# Redesigning a minibinder for integration host factor subunit alpha

The target is integration host factor subunit alpha: MSDKTLTRMDLSEAVFREVGLSRNESAQLVESVLQHVSDALASGETVKISSFGTFTVRDKSARIGRNPKTGDEVPISPRRVLTFRPSHLMKERVAAGGKN

The starting binder is: SAKARAFNRRRQLFEAEFEEDERRGGRTFFGRLVRRTRAEVGVSRSEALRALKTIFLEQEEAPVRLLASQ

In silico complex, binder last:
């Protein structure tokens, strides 16, 4: 029973139904797409998909912060931040609830 | 209908970007995604493009599909 979360299974079923690939091909294709997007983002590459949106990865460098209570210097570890910016067309579609 | 025309417009933009990328040597992420996915699964270019459209653009209809499944 499907809840409100879109799953890999839902995507595979959609590909099978809409494109006519076999179920095995559909599942493999969804897995391949997700893996390649994941690998690109893990490497720091920007992923742009037209009419959908853009994923951007930013590296936040290590720096020295300060404990505001004691004044002591505290290292802040580096981290990587992933952001998603929907396309204009996607924003319009979401705002319309899928009516366009 | 307006919904069908909007979907076709988004699909056409999606496909046009792929064609432009091919003319420029296929170096964008999207171009690489299409080529890599085709090779790994053994599908045609047309099938790969339609599948990618389904995966990414069909999500715009996910709320409708969820409601229908209730």
């Amino acid at each position: 029973m499907s809840d409100k979360t879109l799953t890999r299974m839902d995507l595979s079923e959609a590909v099978f139904r809409e494109v006519g690939l076999s179920r095995n091909e559909s599942a493999q294709l969804v897995e391949s797409v997700l893996q390649h997007v994941s690998d690109a983002l893990a490497s720091g590459e920007t992923v742009k998909i037209s009419s959908f949106g853009t994923f951007t990865v930013r590296d936040k460098s290590a720096r020295i912060g300060r404990n505001p209570k004691t004044g002591d210097e505290v290292p802040i570890s580096p981290r990587r931040v992933l952001t998603f910016r929907p396309s204009h067309l996607m924003k319009e579609r979401v705002a319309a609830g899928g009516k366009n | 209908s307006a919904k069908a025309r909007a979907f076709n417009r988004r699909r056409q933009l999606f496909e046009a970007e792929f064609e432009e990328d091919e003319r420029r040597g296929g170096r964008t992420f999207f171009g690489r995604l299409v080529r890599r996915t085709r090779a790994e699964v053994g599908v045609s270019r047309s099938e790969a493009l339609r599948a990618l459209k389904t995966i990414f653009l069909e999500q715009e209809e996910a709320p409708v599909r969820l409601l229908a499944s209730q």

Every structure here, and every gain, loss or tie, is a computational estimate rather than a measurement.

## Step 1

How is the predicted favourability of binding affected by tyrosine in place of the binder's Phe29 and glutamate in place of its Gln70? It goes down.

Phe29, on the binder's second helix, lies against the target's His36, Val37, Ala40, Glu45 and Val47. Tyrosine adds backbone hydrogen bonds but fits against less of this largely nonpolar patch. Glu70, at the binder's tip, reaches the target's Met1. Neither change can be blamed separately.

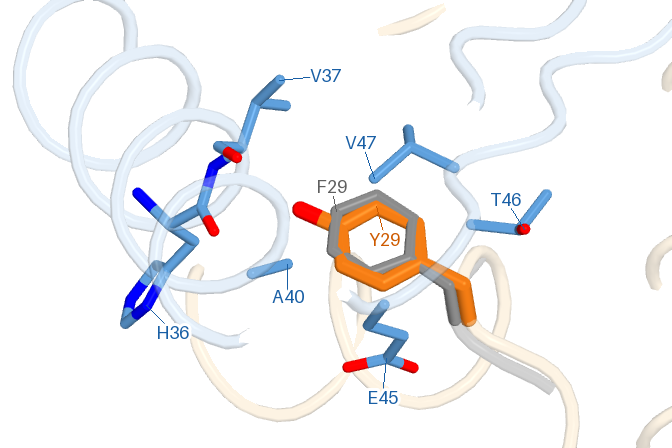
Tyrosine in place of Phe29 near the target's His36, Val37 and Val47, with the old side chain gray, the new one orange and target residues blue. Throughout, dashed lines are the polar contacts of just the one model drawn; some don't hold up in repeat predictions, and the text doesn't count them.

## Step 2

Does methionine in place of Phe14, with isoleucine in place of Thr37, alanine in place of Val41 and phenylalanine in place of Leu52, improve or worsen predicted binding? It worsens it greatly.

Ile37 and Phe52 find nonpolar partners, but Met14 leaves the target's Ile49, and Ala41 no longer reaches its Glu25, Gln28 and Leu29. That lost coverage may contribute.

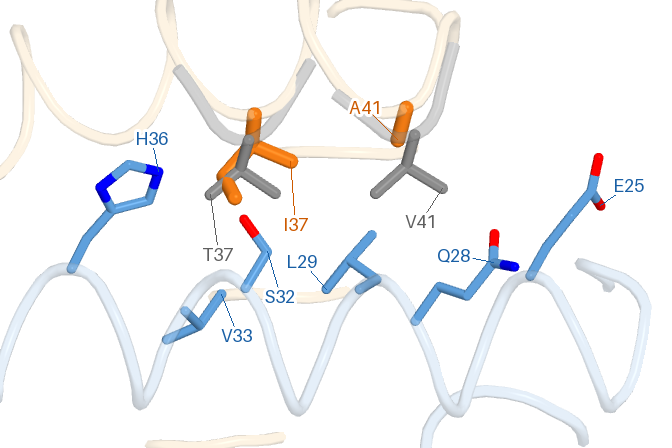
Isoleucine in place of Thr37 and alanine in place of Val41, near the target's Gln28, Leu29 and Val33.

## Step 3

Is the variant with tyrosine in place of Phe29 and alanine in place of Glu58 predicted to be the better binder? No, it is predicted to be worse.

Tyr29 again bonds to the target's backbone, while Ala58 gives up a salt bridge to the target's Arg17. Two setbacks cast suspicion on the tyrosine without isolating it.

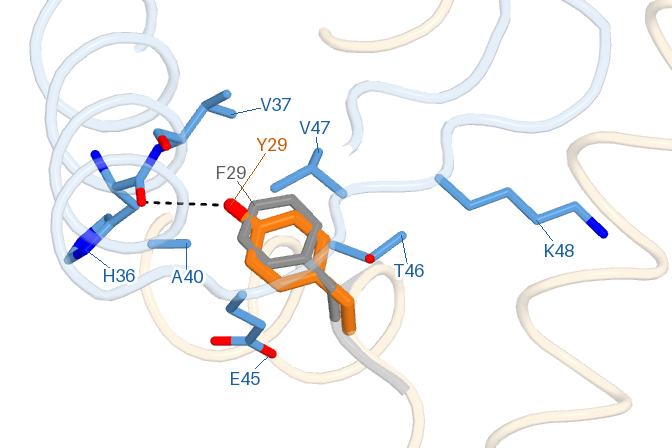
Tyrosine in place of Phe29, near the target's His36, Val37 and Val47.

## Step 4

True or false: valine in place of Thr54 would outperform the working design. False, the two are predicted to roughly tie, and threonine stays.

These similarly shaped side chains both meet the target's Ala14, Val15 and Glu18 from the binder's third helix. The hydroxyl seems to matter little.

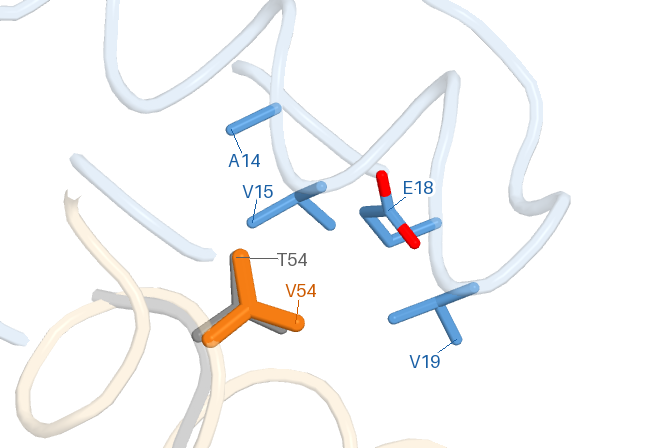
Valine in place of Thr54, near the target's Ala14, Val15 and Glu18.

## Step 5

Does valine in place of Thr54, together with tyrosine in place of Phe56, weaken or strengthen the modelled grip? It weakens it sharply.

No reliable bound structure emerges. Since Val54 alone is neutral, Tyr56 is the likely cause. Phe56 sits against the target's Val33, Ile49 and Phe52, where a buried hydroxyl may find no partner.

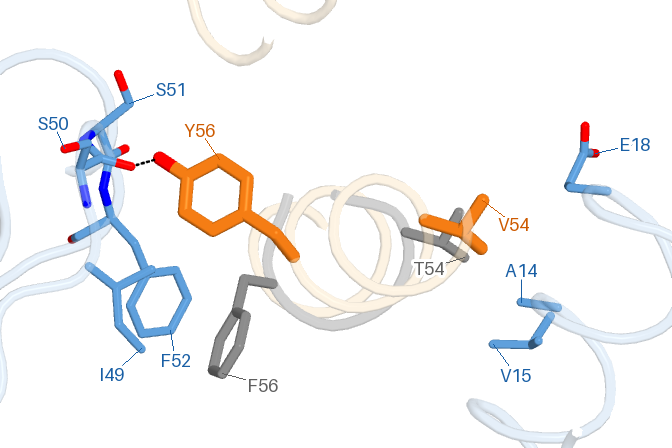
Tyrosine in place of Phe56 and valine in place of Thr54, near the target's Val15, Ile49 and Phe52.

## Step 6

Is predicted binding enhanced by isoleucine in place of Phe29 and histidine in place of Arg32? No, it is greatly diminished.

The complex is too uncertain to read contacts from. The changes remove a broad aromatic face and the arginine that pairs with the target's Glu45, and either could matter.

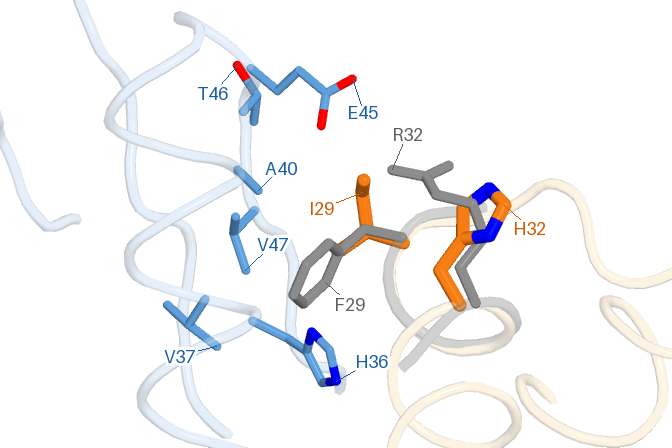
Isoleucine in place of Phe29 and histidine in place of Arg32, near the target's Val37, Glu45 and Val47.

## Step 7

What happens to computed favourability with leucine in place of Phe56 and alanine in place of Glu58? It goes down.

Leu56 keeps the target's Ile49 and Phe52 but loses its Val33, and the salt bridge to its Arg17 disappears. Ala58 also figures in step 3, so leucine need not be responsible.

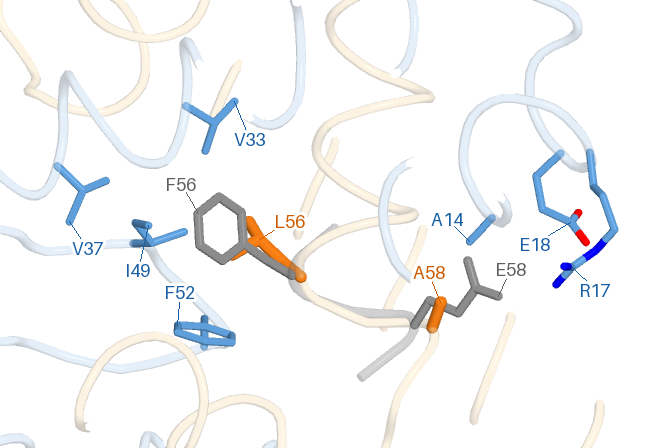
Leucine in place of Phe56 and alanine in place of Glu58, near the target's Arg17, Ile49 and Phe52.

## Step 8

Can you tell whether valine in place of Thr37 improves or worsens predicted binding? It improves it, and this becomes the working design.

Threonine touches the target's Leu29 and hydrogen-bonds to its Ser32. Valine keeps only the Leu29 contact, while the binder's Glu40 gains a backbone hydrogen bond with the target's Gln28. A nonpolar group of the same size probably suits this spot, since burying a hydroxyl means stripping away its water.

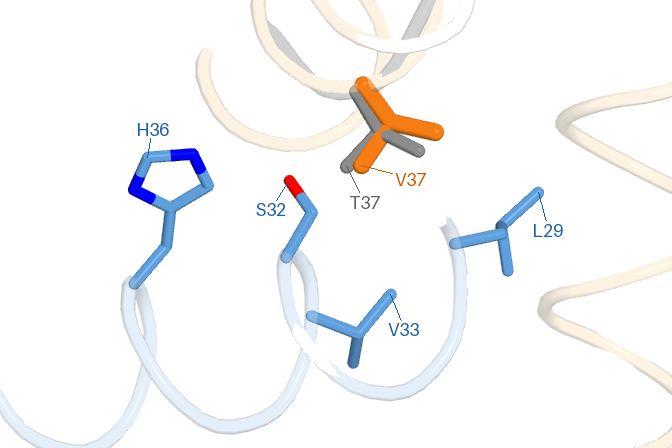
Valine in place of Thr37, near the target's Leu29 and Ser32.

## Step 9

Does tyrosine in place of Arg50 make the better binder? No, it is predicted to be worse.

Both residues rest against the target's Val19, but only arginine hydrogen-bonds to the backbone of its Glu18. A long, flexible donor appears more useful here than a ring.

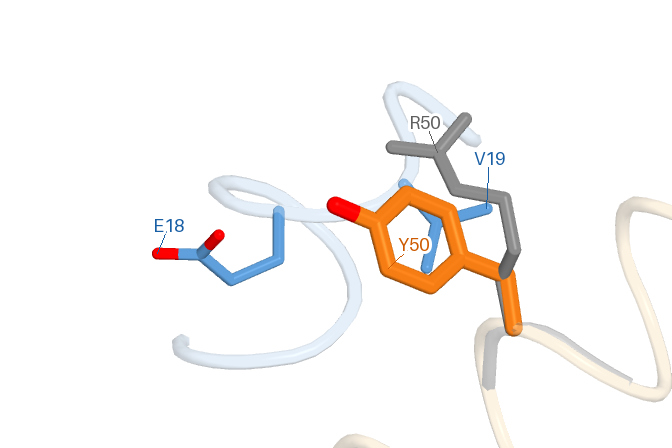
Tyrosine in place of Arg50, near the target's Glu18 and Val19.

## Step 10

True or false: isoleucine in place of Arg10, glutamine in place of Glu17, alanine in place of Leu57 and phenylalanine in place of Leu66 would together outperform the working design. False, they are expected to underperform.

Ile10 removes a positive charge near the target's Arg93. However, Gln17 trades a salt bridge with the target's Lys48 for backbone hydrogen bonds, and Ala57 only grazes the target's Ser51. Position 66 stays out of contact. The losses may outweigh the charge relief.

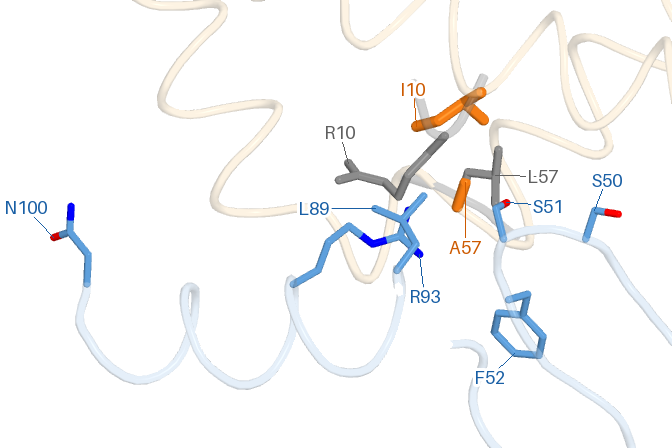
Isoleucine in place of Arg10 and alanine in place of Leu57, near the target's Ser51, Leu89 and Arg93.

## Step 11

Would you expect a weaker or stronger grip from alanine in place of Arg10, methionine in place of both Ala51 and Phe56, and serine in place of Gln59? The prediction is much weaker.

There is no dependable model of the complex. Ala51 nestles against the target's Val15 and Leu29, so methionine might crowd that space, but any of the changes could be responsible.

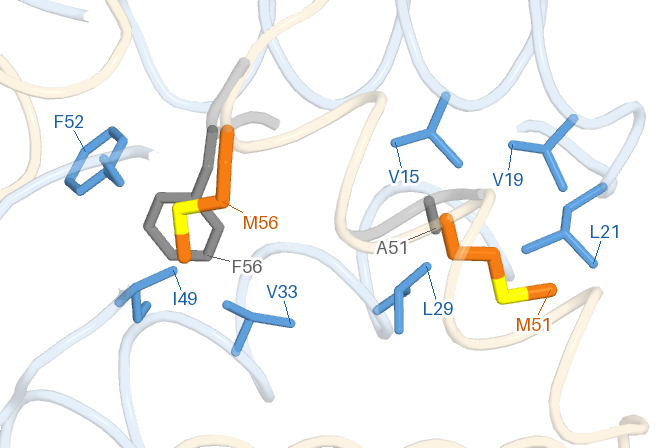
Methionine in place of Phe56 and Ala51, near the target's Val15, Leu29 and Phe52.

## Step 12

Is predicted binding enhanced by arginine in place of Phe7 and leucine in place of Pro63? Yes, and both changes enter the working design.

Neither old residue holds a steady contact. Now Arg7 forms a salt bridge with the target's Glu18, and Leu63 meets its Phe52. Removing proline may also steady the third helix, though the changes share the credit.

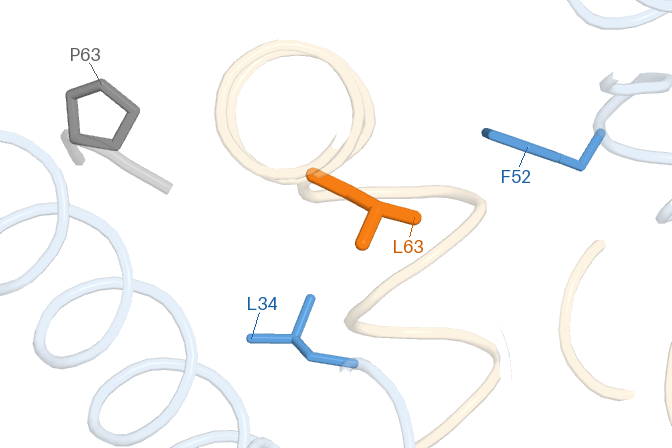
Leucine in place of Pro63, near the target's Leu34 and Phe52, with the old binder laid onto the new pose.

## Step 13

How does predicted favourability respond to histidine in place of Arg7, methionine in place of Arg38, valine in place of Phe56 and leucine in place of Gln59? It goes up, and all four are carried forward.

The binder shifts on the target. Val56 retains the target's Ile49 and Phe52, while Leu59 reaches its Leu6 and Phe52, where glutamine touched its Leu11 and Ala14. His7 and Met38 make no lasting contact, so the Arg7 salt bridge is dispensable in this combination. A smaller residue at 56 and a greasier one at 59 may let the helix settle better.

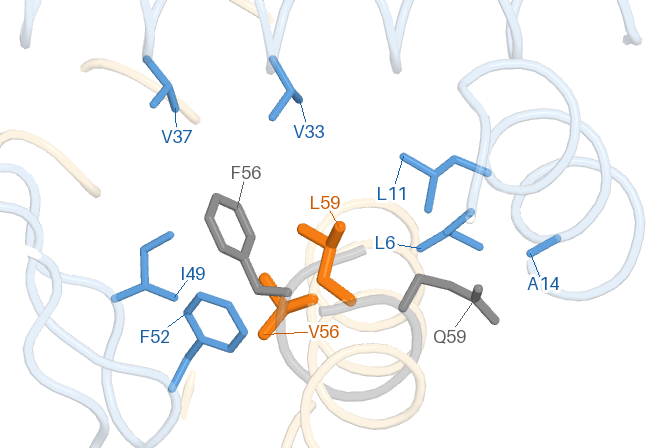
Valine in place of Phe56 and leucine in place of Gln59, near the target's Leu6, Ile49 and Phe52.

## Step 14

Do alanine in place of Glu60 and tyrosine in place of Leu67 improve or worsen modelled binding? They worsen it.

Ala60 still touches the target's Phe52 and Met90 but cannot pair with its Arg93. Tyr67 keeps leucine's contact with the target's Val94, leaving the lost salt bridge as the likelier explanation.

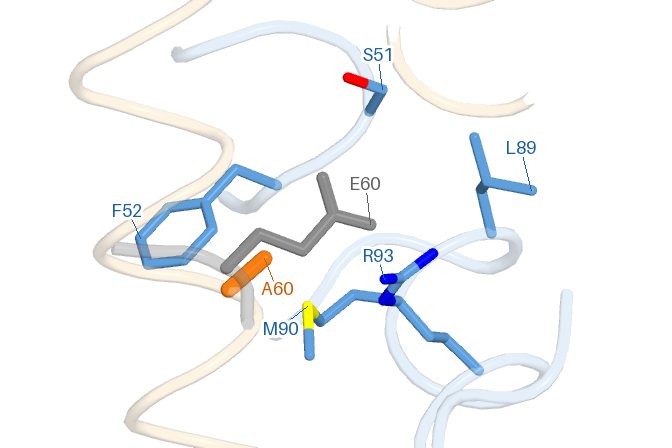
Alanine in place of Glu60, near the target's Phe52, Met90 and Arg93.

## Step 15

Is the variant with lysine in place of Val43, glutamate in place of Ile55, and alanine in place of both Val64 and Leu67 predicted to bind better? No, far worse.

Lys43 gains a salt bridge with the target's Glu25. But Glu55 puts a charge where isoleucine fits among the target's Leu11, Val15 and Val30, which is probably costly. Ala64 also loses the target's Val94, though Ala67 keeps it.

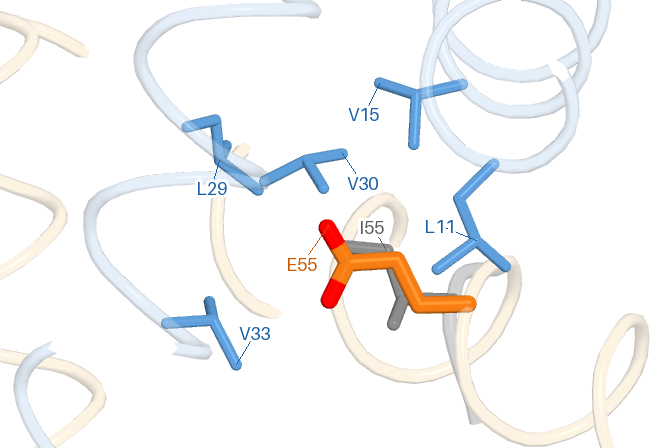
Glutamate in place of Ile55, near the target's Leu11, Val15 and Val30.

## Step 16

True or false: tryptophan in place of Phe14, leucine in place of Arg36, isoleucine in place of Glu61 and glutamine in place of Leu63 would beat the working design. False, they are predicted to fall far short.

Trp14 adds a hydrogen bond to the backbone of the target's Ser50. Against that, Leu36 loses a hydrogen bond to the target's His36, Ile61 loses a salt bridge to its Arg93, and Gln63 leaves its Phe84 and Met90. The damage may be cumulative.

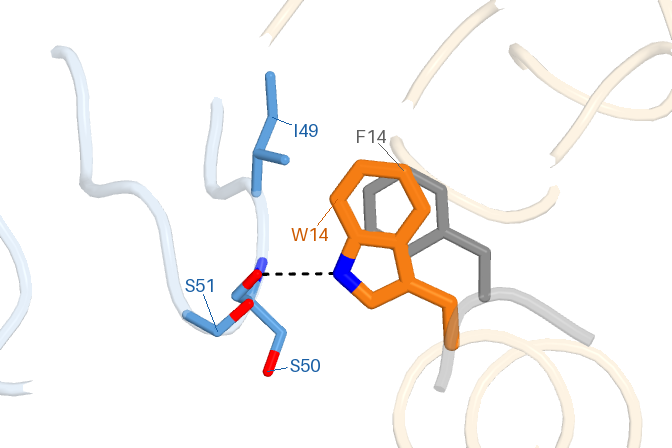
Tryptophan in place of Phe14, near the target's Ile49 and Ser50.

## Step 17

In the current working design, does valine in place of Thr54 weaken or strengthen the grip? Neither, the predicted grip is essentially unchanged, and threonine remains.

The target's Ala14, Val15 and Glu18 are again the neighbours. The swap that helps at position 37 does nothing evident here, perhaps because this site is partly polar.

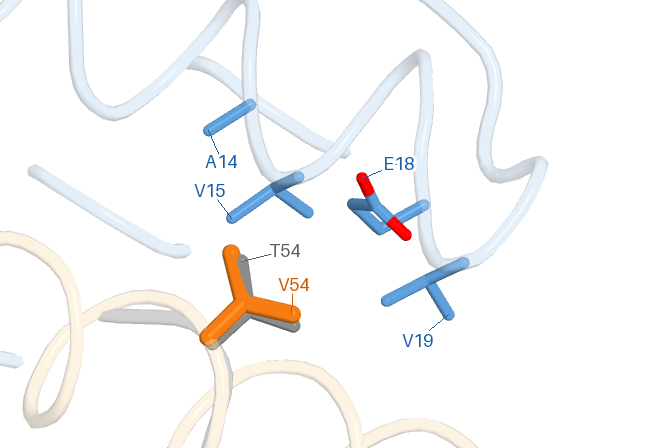
Valine in place of Thr54, beside the target's Ala14, Val15 and Glu18.

## Step 18

Is computed binding enhanced by tyrosine in place of Phe29, serine in place of Glu58, and phenylalanine in place of both Leu33 and Val64? No, it is greatly diminished.

The new phenylalanines extend to the target's Val33 and Gly97, but Tyr29 and Ser58 merely brush patches their predecessors covered. Salt bridges to the target's Glu45 and Arg93 also break, suggesting that the added bulk unseats the binder.

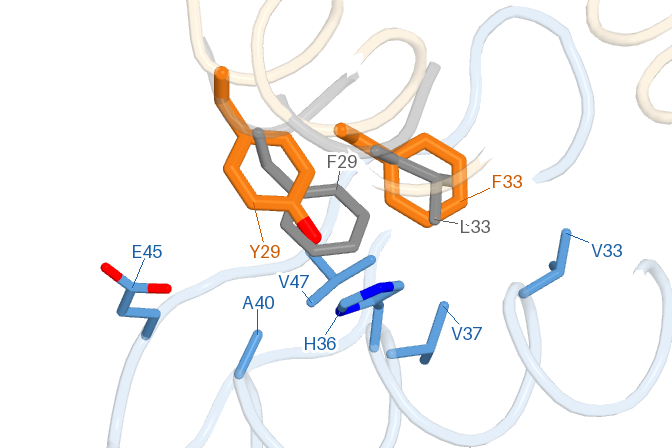
Tyrosine in place of Phe29 and phenylalanine in place of Leu33, near the target's Val33, His36 and Val47.

## Step 19

How is predicted favourability affected by arginine in place of Glu17, tryptophan in place of Glu47, glycine in place of Ala62 and phenylalanine in place of Leu63? It drops steeply.

Trp47 and Phe63 broaden their contacts, yet Arg17 loses the hydrogen bond to the target's Ser50, and Gly62 nearly lets go of its Leu6. Glycine may also loosen the helix. The contacts do not single out a cause.

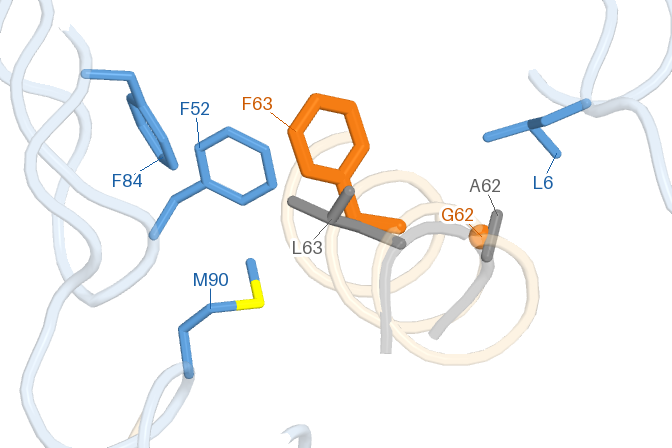
Phenylalanine in place of Leu63 and glycine in place of Ala62, near the target's Leu6, Phe84 and Met90.

## What this target wants from a binder

The best design comes from step 13 and carries His7, Val37, Met38, Val56, Leu59 and Leu63. It is predicted to bind far better than the start, with a confidently modelled interface.

Its sequence is: SAKARAHNRRRQLFEAEFEEDERRGGRTFFGRLVRRVMAEVGVSRSEALRALKTIVLELEEALVRLLASQ

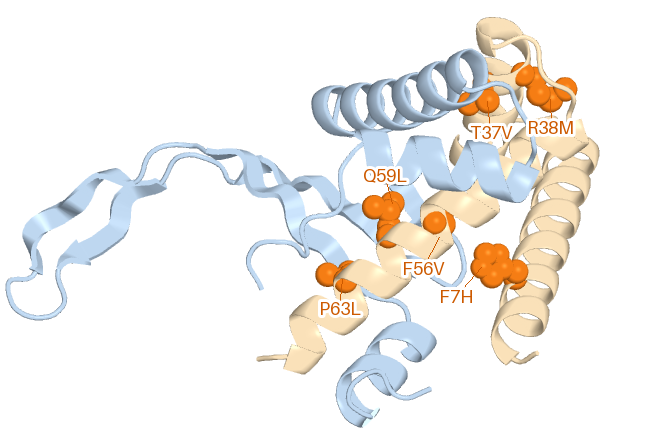
The final complex, with the target pale blue, the binder pale orange and side chains that differ from the start as orange spheres.

The predictions favor a nonpolar core on the binder's second and third helices. Phe29 covers the target's Val37, Ala40 and Val47, while Val37, Val41 and little Ala51 surround the target's Leu29. Ile55 fits against the target's Leu11, Val15 and Val30. Val56, Leu59 and Leu63 cover the surface formed by its Leu6, Ile49, Phe52, Phe84 and Met90. Position 54 accepts threonine or valine.

Around that core, they favor matched polar partners: Arg32 for the target's Glu45, Glu60 and Glu61 for its Arg93, Glu17 for its Ser50, and Arg50 for its Glu18 backbone.

They disfavor charge at 55, tyrosine at 29, 50 or 56, and trimming side chains that already reach a partner. Most of this evidence comes from combined changes; only the gain at 37, the loss at 50 and the tie at 54 are isolated. Throughout, an extra hydrogen bond or salt bridge does not guarantee better predicted binding, especially when nonpolar fit suffers.